User: The target is a small secreted protein from leotiomyceta.

Target sequence: MFKPLISLFALALTAAAEAAHTPLNITAISSRNGYSVLECWQLASVPVEAMSAANYLVGETTKATWSRIEPRTTVGEAWAPSVQLSIILNGLIRITSPAPAPDPQNSSASIPLPDQTGASGDTARPQTNVAYIMPGTLRSSVVIAADLKSLSTVVGHYTEFPSDEPTILVQIPFQDNKAPEHTILHDGACI

Starting binder: DDDDDDDEDLIEVLKEILKTSPPEEIRRIPAVRRYIERFKRRAEESGSMSPELKELLELYKKII

Computed backbone of the complex, before any changes:
């Protein structure tokens, strides 16, 4: 009678996996069926422990720009100019995605799509979600914009900078417009 | 100064944030506290407070 070493090996693997896998989740503006959509992305990056930190490679990048947006600015419908990481240093962004259809309420309120061929149709408009980007936490201070106009051909996202202070962004394009590898955890911003 | 209408959008967005975010996350965001403290100071200096700002402050009080 012998016990396989597999049982001891499986326990060690389980413990190591739990210790090594605190995922990095980042809110993203993506494209689905020609519509911009908010998603929560879990990056595939596995952290490297060094210098008393867990270090996550987010992606290969080209350059960084520092942008100032004047207080109380409404951009309206917009698209990602490139696939990029944005980091907010000051101010506040309200992102609605997909951008709402014009309606009499004159706000960013969403309207469900009419059920013409059913919500399960190939071209069904995604549910509208709102994200708030502001300094303070990982989840609130970064966003990946990946909704290129060539992908969100029907509707982009809607951008507002409602702060009474300037909004300051650092915007960092990914090399070759290549978004980081990820899985989609859910629709809407990471919590 | 006469900036109340200029700030209505910000106040409504802050109310949305307070209503839709976990209280622990709000407490960790210094920017929210700074906006609210600045509005409180402006209201004290002017001697008036809009209904929208009153609602915002009541929501925030429940979180702190």
């Amino acid at each position: 009678m012998f016990k396989p070493l597999i049982s001891l090996f499986a326990l060690a693997l389980t413990a190591a996996a739990e210790a090594a896998h605190t995922p990095l989740n980042i809110t993203a503006i993506s494209s689905r069926n020609g519509y911009s959509v908010l998603e929560c992305w879990q990056l595939a990056s596995v952290p490297v422990e060094a210098m008393s930190a867990a270090n996550y490679l987010v992606g290969e990048t080209t350059k960084a720009t520092w942008s100032r947006i004047e207080p109380r600015t409404t951009v309206g419908e917009a698209w990602a100019p490139s696939v990029q990481l944005s980091i907010i240093l000051n101010g506040l962004i309200r992102i609605t995605s997909p951008a709402p259809a014009p309606d009499p309420q004159n706000s960013s309120a969403s309207i469900p799509l009419p059920d013409q061929t059913g919500a399960s149709g190939d071209t069904a408009r995604p549910q509208t979600n709102v994200a708030y980007i502001m300094p303070g936490t990982l989840r609130s201070s970064v966003v990946i914009a990946a909704d290129l106009k060539s992908l969100s051909t029907v509707v982009g996202h809607y951008t507002e900078f409602p702060s009474d202070e300037p909004t300051i962004l650092v915007q960092i394009p990914f090399q070759d417009n290549k978004a980081p590898e990820h899985t989609i955890l859910h629709d809407g911003a990471c919590i | 100064d006469d900036d109340d209408d200029d700030d209505e959008d910000l106040i409504e967005v802050l109310k949305e944030i307070l209503k839709t975010s976990p209280p622990e996350e709000i407490r960790r965001i210094p920017a929210v506290r700074r906006y609210i403290e600045r509005f409180k100071r402006r209201a004290e200096e002017s001697g008036s407070m809009s209904p929208e700002l009153k609602e915002l402050l009541e929501l925030y009080k429940k979180i702190i």

Expert: Every structure and effect described here comes from computational prediction, not measurement.

User: For the first round, would mutating the binder's glutamate 25 to aspartate, arginine 28 to phenylalanine and isoleucine 29 to phenylalanine give me a better binder?

Expert: No, a far worse one is predicted. Asp25 keeps the salt bridge to target Arg139, Phe28 reaches target Leu138, and Phe29 adds target Pro135 to the existing Met134 contact. These contacts don't explain the drop, and no mutation can be singled out. The starting design remains the parent sequence.

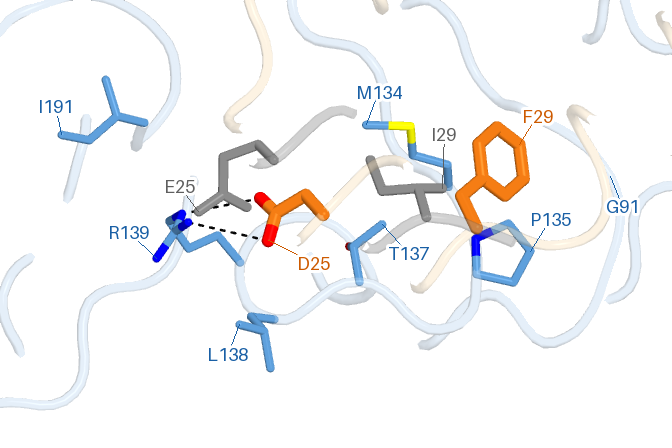
Isoleucine 29 to phenylalanine and glutamate 25 to aspartate near target Met134, Pro135 and Arg139, with old side chains gray, new ones orange and target residues blue. Dashes in these pictures mark polar contacts in a single prediction; the text goes by what most predictions agree on, which may be fewer bonds.

User: Would phenylalanine 39 to leucine be worth keeping?

Expert: Yes, predicted binding improves, so it enters the parent sequence. Neither side chain, in the third helix, steadily touches the target. The effect may be indirect, since nearby binder Tyr35 now packs against target Leu92.

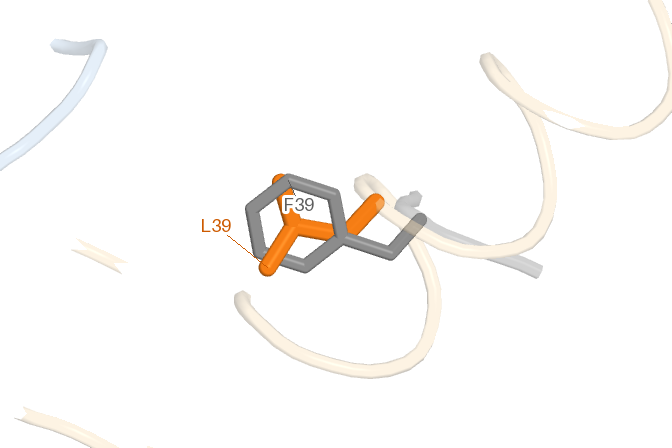
Phenylalanine 39 to leucine, with no target residue close enough to show.

User: Does isoleucine 29 to methionine make a stronger or weaker candidate?

Expert: Stronger, the model suggests, and it is carried forward. This loop position meets target Met134 and Thr137 both before and after. Unbranched, flexible methionine may simply fit that surface more comfortably.

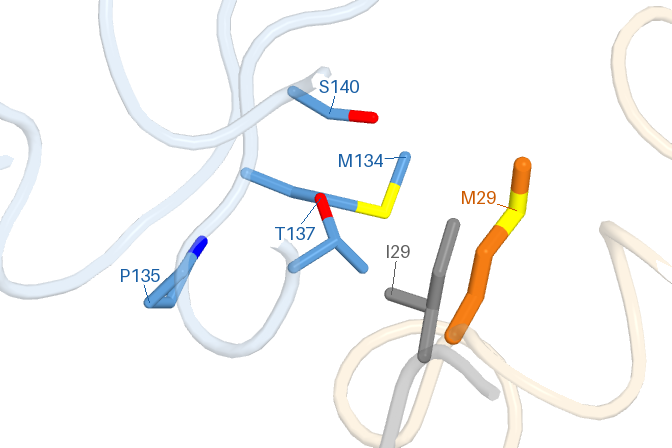
Isoleucine 29 to methionine beside target Met134 and Thr137.

User: With aspartate 5 to glutamate, does the binder hold on any differently?

Expert: Not really; the predicted hold is about the same. Both acids, early in the first helix, lack a lasting target contact. The parent sequence keeps Asp5.

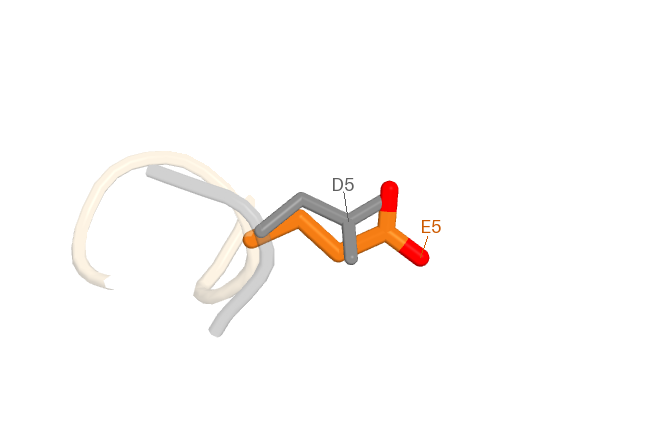
Aspartate 5 to glutamate, with no target residue near enough to draw.

User: How would serine 21 to phenylalanine change the interaction?

Expert: It likely wouldn't, going by the prediction. The loop serine has no stable partner, whereas the ring lies against target Tyr132 and Ile191. Added contact alone brings no clear gain, so Ser21 stays.

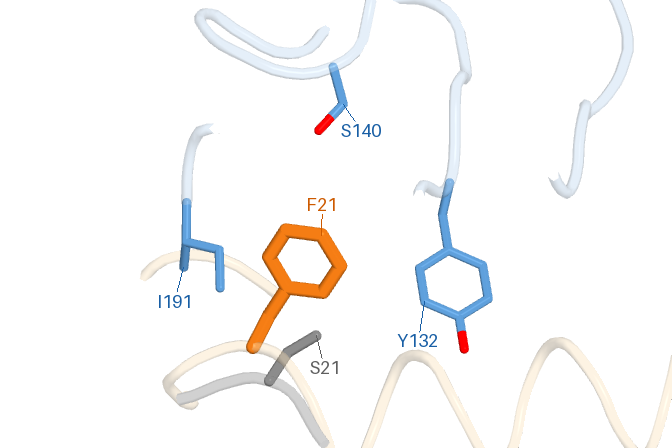
Serine 21 to phenylalanine near target Tyr132, Ser140 and Ile191.

User: Would ordering valine 13 to isoleucine, glutamate 25 to aspartate and arginine 42 to glutamate get me a better binder?

Expert: No, a much worse one is expected, with no reliable placement on the target. In the parent sequence, which stands, Val13 nestles against target Arg94, Tyr132 and Pro162, Arg42 pairs with target Asp164, and Glu25 has no steady partner. Crowding at 13 or charge reversal at 42 could be responsible.

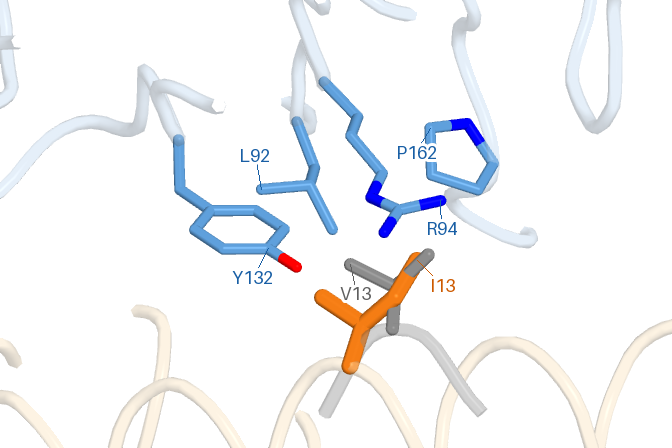
Valine 13 to isoleucine among target Leu92, Arg94, Tyr132 and Pro162.

User: Is arginine 28 to lysine worth adopting?

Expert: Not especially; predicted binding barely changes. Either positive side chain only grazes target Gly136 and Thr137 from the second helix, so Arg28 remains.

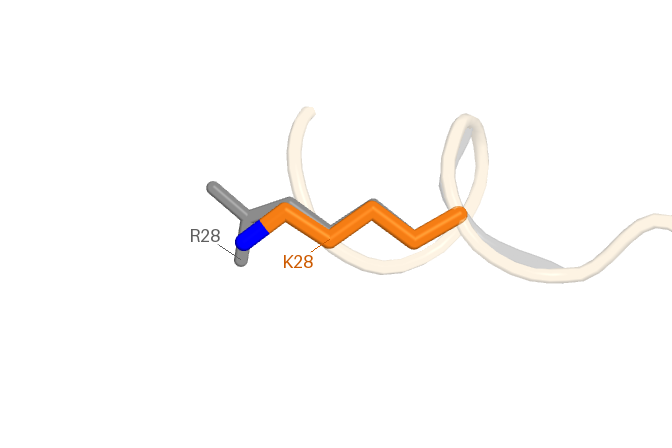
Arginine 28 to lysine, with no target residue within drawing range.

User: Is a variant with leucine 10 to methionine, isoleucine 17 to glutamine and glutamate 25 to aspartate stronger or weaker?

Expert: Far weaker, it seems: the model cannot settle on a complex, and the variant is dropped. Leu10 had rested on target Pro162 and Asp164, and Ile17 on target Tyr132. Polar glutamine may suit that aromatic surface poorly, though the mutations can't be separated.

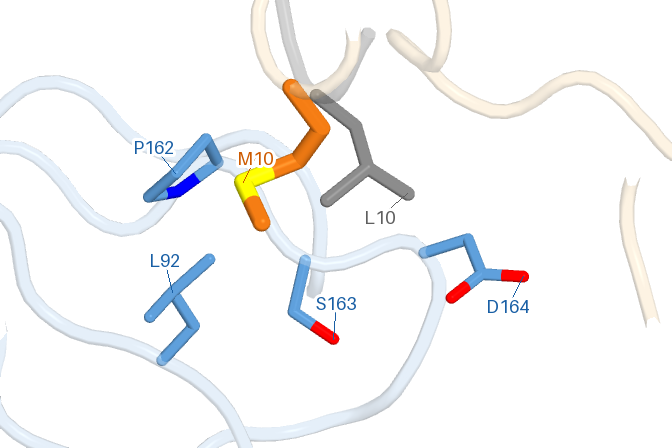
Leucine 10 to methionine, overlaid on the parent sequence's pose, near target Pro162 and Asp164.

User: If we swap in tyrosine 35 to aspartate, does the hold change?

Expert: Yes, it is predicted to loosen greatly. From the third helix, Tyr35 packs on target Leu92 and Ser163 and hydrogen-bonds to Ser163 and the Gly91 backbone. Aspartate keeps Ser163 and bonds to the target's Asp164 backbone, but loses Gly91 and Leu92. Lost packing and repulsion from Asp164's charge probably both hurt. Tyr35 stays.

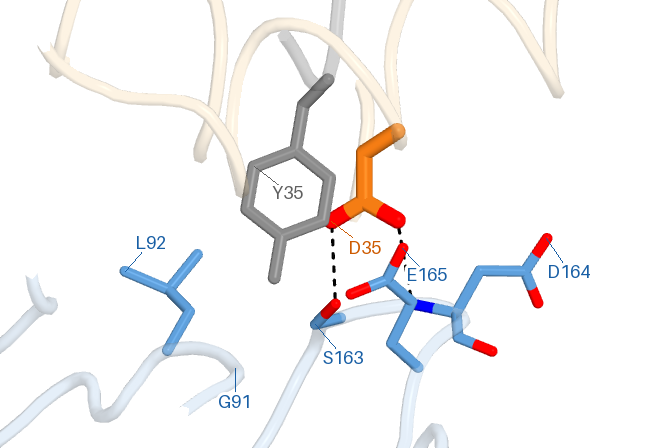
Tyrosine 35 to aspartate beside target Gly91, Leu92, Ser163 and Asp164.

User: What would methionine 29 to tyrosine do to the interaction?

Expert: It would weaken it, by the prediction. Tyrosine keeps target Thr137 but trades Met134 for Gly136 and Leu138, while binder Pro30 loses target Gly136. The rigid ring may not fit where methionine lies, so Met29 is retained.

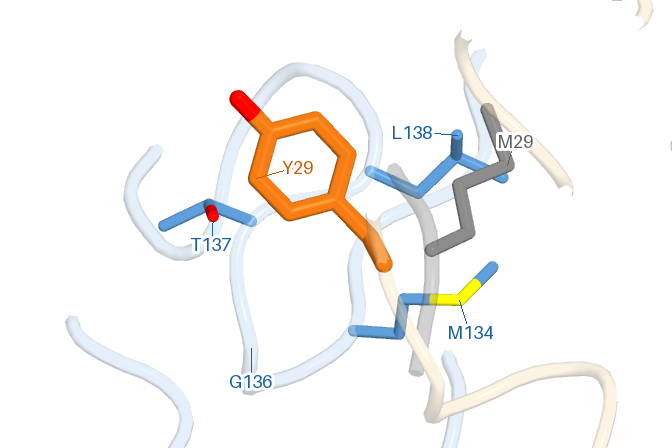
Methionine 29 to tyrosine near target Met134, Gly136, Thr137 and Leu138.

User: Would aspartate 9 to lysine, leucine 10 to lysine and arginine 34 to lysine give me a better binder?

Expert: No, the prediction is far worse, with the docking left uncertain. In the parent sequence, which is kept, Asp9 brushes target Pro162, Leu10 packs against it, and Arg34 pairs with target Glu165. Putting a charge in Leu10's place is a plausible but unisolated cause.

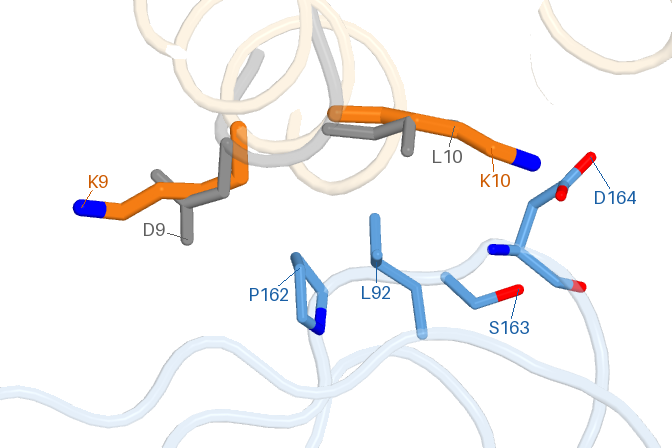
Leucine 10 to lysine and aspartate 9 to lysine, superposed on the parent sequence's pose, near target Pro162 and Asp164.

User: Would glutamate 16 to proline, proline 30 to phenylalanine and tyrosine 35 to leucine be worth keeping?

Expert: No, predicted binding declines sharply, and no dependable pose emerges. Proline could disrupt the first helix and cannot reproduce Glu16's bonds to target Arg94 and Tyr132. Leucine lacks Tyr35's hydroxyl, and Pro30 had touched target Gly136. Any of these might matter; none is kept.

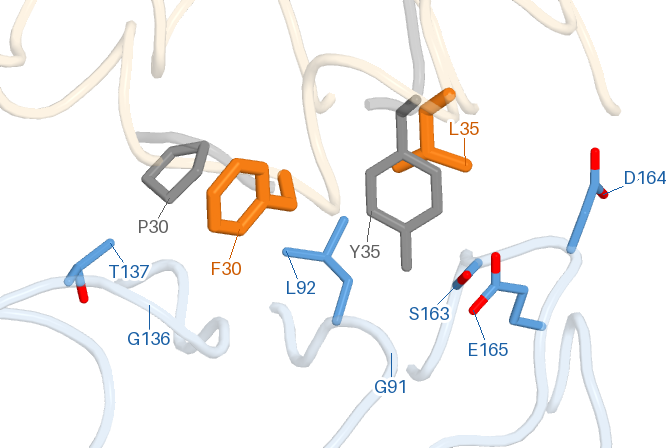
Tyrosine 35 to leucine and proline 30 to phenylalanine near target Leu92, Gly136 and Ser163.

User: Do glutamate 16 to arginine, glutamate 25 to threonine and arginine 38 to histidine make a stronger or weaker candidate?

Expert: Much weaker, it appears, as the model no longer places the binder with confidence. Arg16 would face the like charge of target Arg94, and mostly neutral histidine would poorly replace Arg38's salt bridges to target Asp164 and Glu165. The blame can't be divided, and the parent sequence stands.

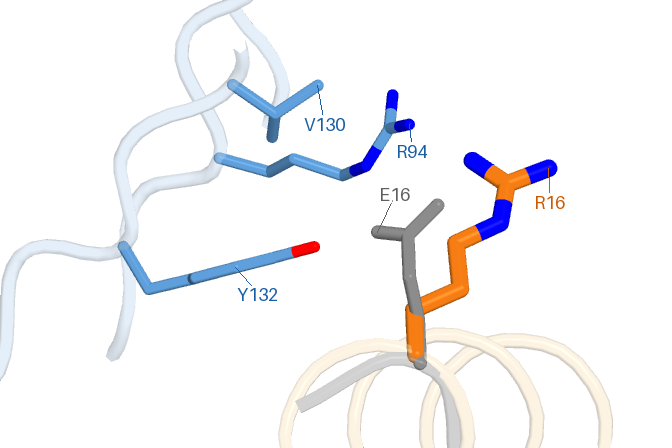
Glutamate 16 to arginine, laid over the parent sequence's pose, near target Arg94 and Tyr132.

User: Does valine 13 to glutamate alter the binder's hold?

Expert: Yes, it is expected to lose hold badly, leaving no trustworthy pose. Val13 sits against target Arg94, Tyr132 and Pro162. Even with that arginine nearby, burying a longer, charged side chain is probably too costly. Valine stays.

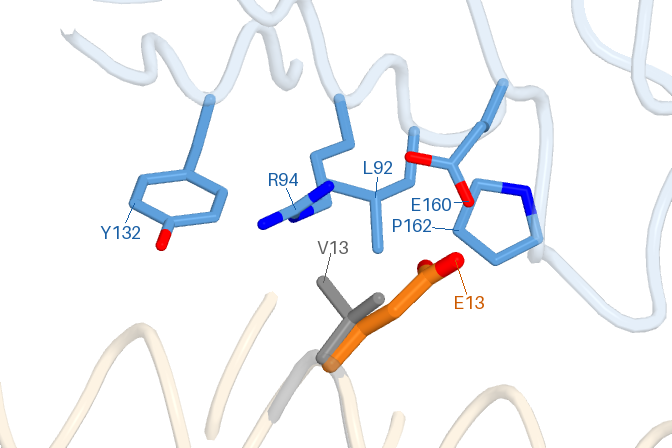
Valine 13 to glutamate, overlaid on the parent sequence's pose, among target Arg94, Tyr132 and Pro162.

User: How would aspartate 6 to glutamate affect the interaction?

Expert: Hardly at all, in the model. Glutamate keeps the packing and backbone hydrogen bond with target Arg72 and adds a salt bridge, perhaps too exposed to water to matter. Asp6 remains.

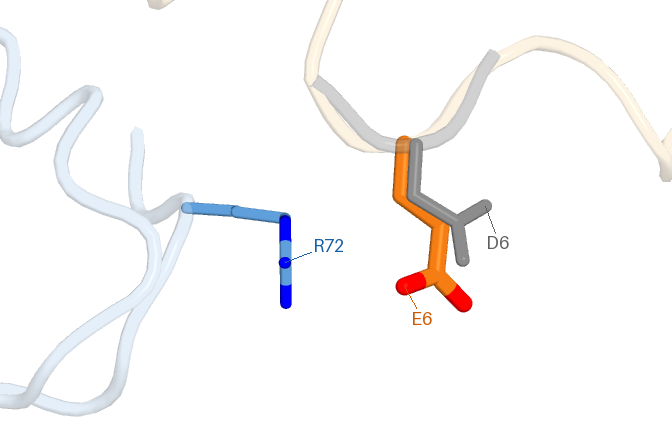
Aspartate 6 to glutamate beside target Arg72.

User: Would ordering leucine 10 to alanine get me a better binder?

Expert: No, a far worse one is predicted, without a well-defined complex. Alanine is probably too short to cover target Pro162 and Asp164 as leucine does. This lone mutation suggests that bulk matters here, and Leu10 is kept.

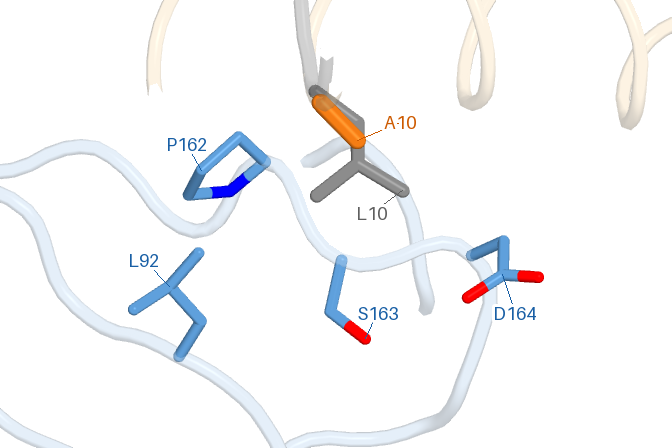
Leucine 10 to alanine, superposed on the parent sequence's pose, near target Pro162 and Asp164.

User: If glutamate 16 to serine were adopted, would it be worth keeping?

Expert: No, computed binding falls steeply and the placement becomes unreliable. Short, neutral serine presumably cannot replace the salt bridge to target Arg94 or reach Tyr132. That fits the proline and arginine variants, which also lack the acid. Glu16 stays.

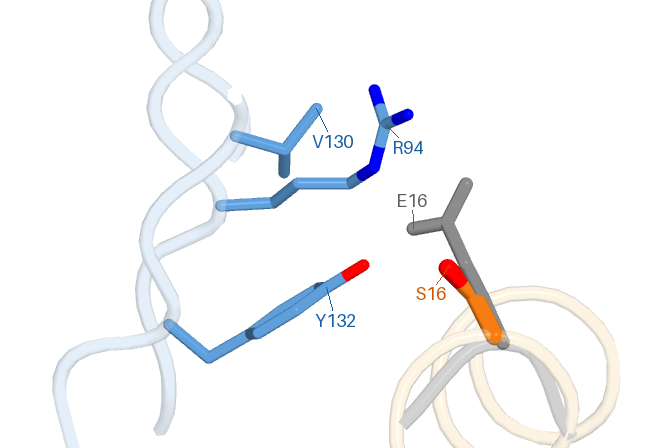
Glutamate 16 to serine, laid over the parent sequence's pose, near target Arg94 and Tyr132.

User: Is a variant with aspartate 9 to leucine, serine 21 to phenylalanine and alanine 31 to isoleucine stronger or weaker?

Expert: Stronger, the prediction says, and it becomes the parent sequence. Where aspartate only skimmed target Pro162, Leu9 packs on it and Glu160. Phe21 meets target Tyr132, Met134, Ser140 and Ile191, while Ile31 extends alanine's contact with target Met134 to Gly91 and Pro135. Binder Glu12 also gains a salt bridge to target Arg94. Broader nonpolar packing probably helps, but Phe21 alone was neutral and the others are untested singly.

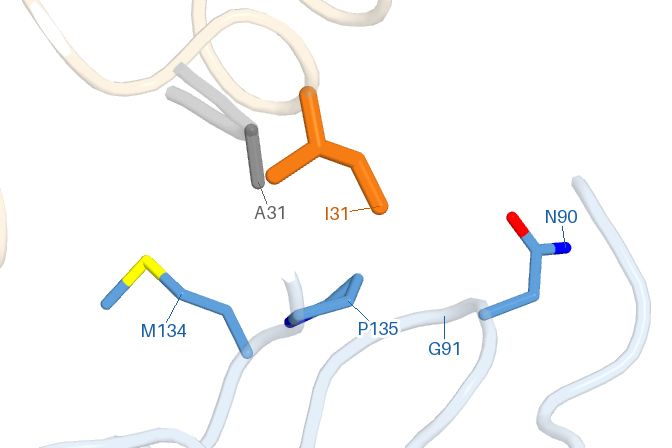
Alanine 31 to isoleucine beside target Gly91, Met134 and Pro135.

User: Which design is best overall, and what does this target want?

Expert: That last variant, carrying Leu9, Phe21, Met29, Ile31 and Leu39, is predicted to bind far better than the start, with a confidently modelled interface.

Final binder: DDDDDDDELLIEVLKEILKTFPPEEIRRMPIVRRYIERLKRRAEESGSMSPELKELLELYKKII

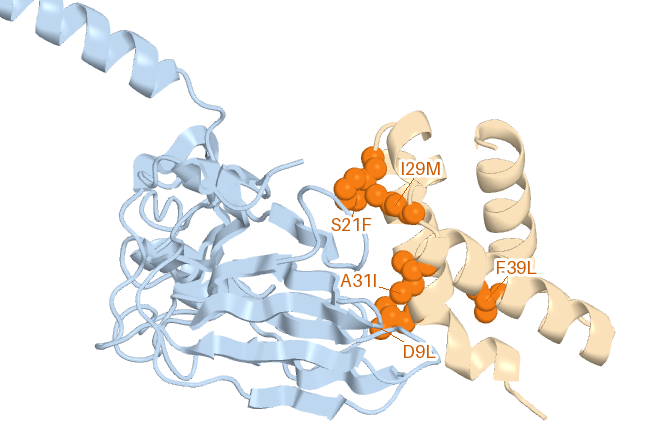
The final complex, target pale blue and binder pale orange, with side chains that differ from the start as orange spheres.

The predictions favor a nonpolar face on the binder's first helix, with bulky Leu10 and compact Val13 over target Pro162, and Ile17 on target Tyr132. Beside it they favor an acid at 16 for target Arg94. Around target Met134 they prefer flexible Met29, and at 35 a tyrosine that both packs and hydrogen-bonds at target Ser163. Leu9, Phe21 and Ile31 help as a set, and Leu39 apparently helps indirectly. Binder Arg34, Arg38 and Arg42 complement target Asp164 and Glu165, though none is tested alone.

The predictions argue against shrinking Leu10, putting an acid at 13 or 35, removing the acid at 16, or placing tyrosine at 29. Like-for-like swaps at the peripheral positions 5, 6 and 28 make little predicted difference.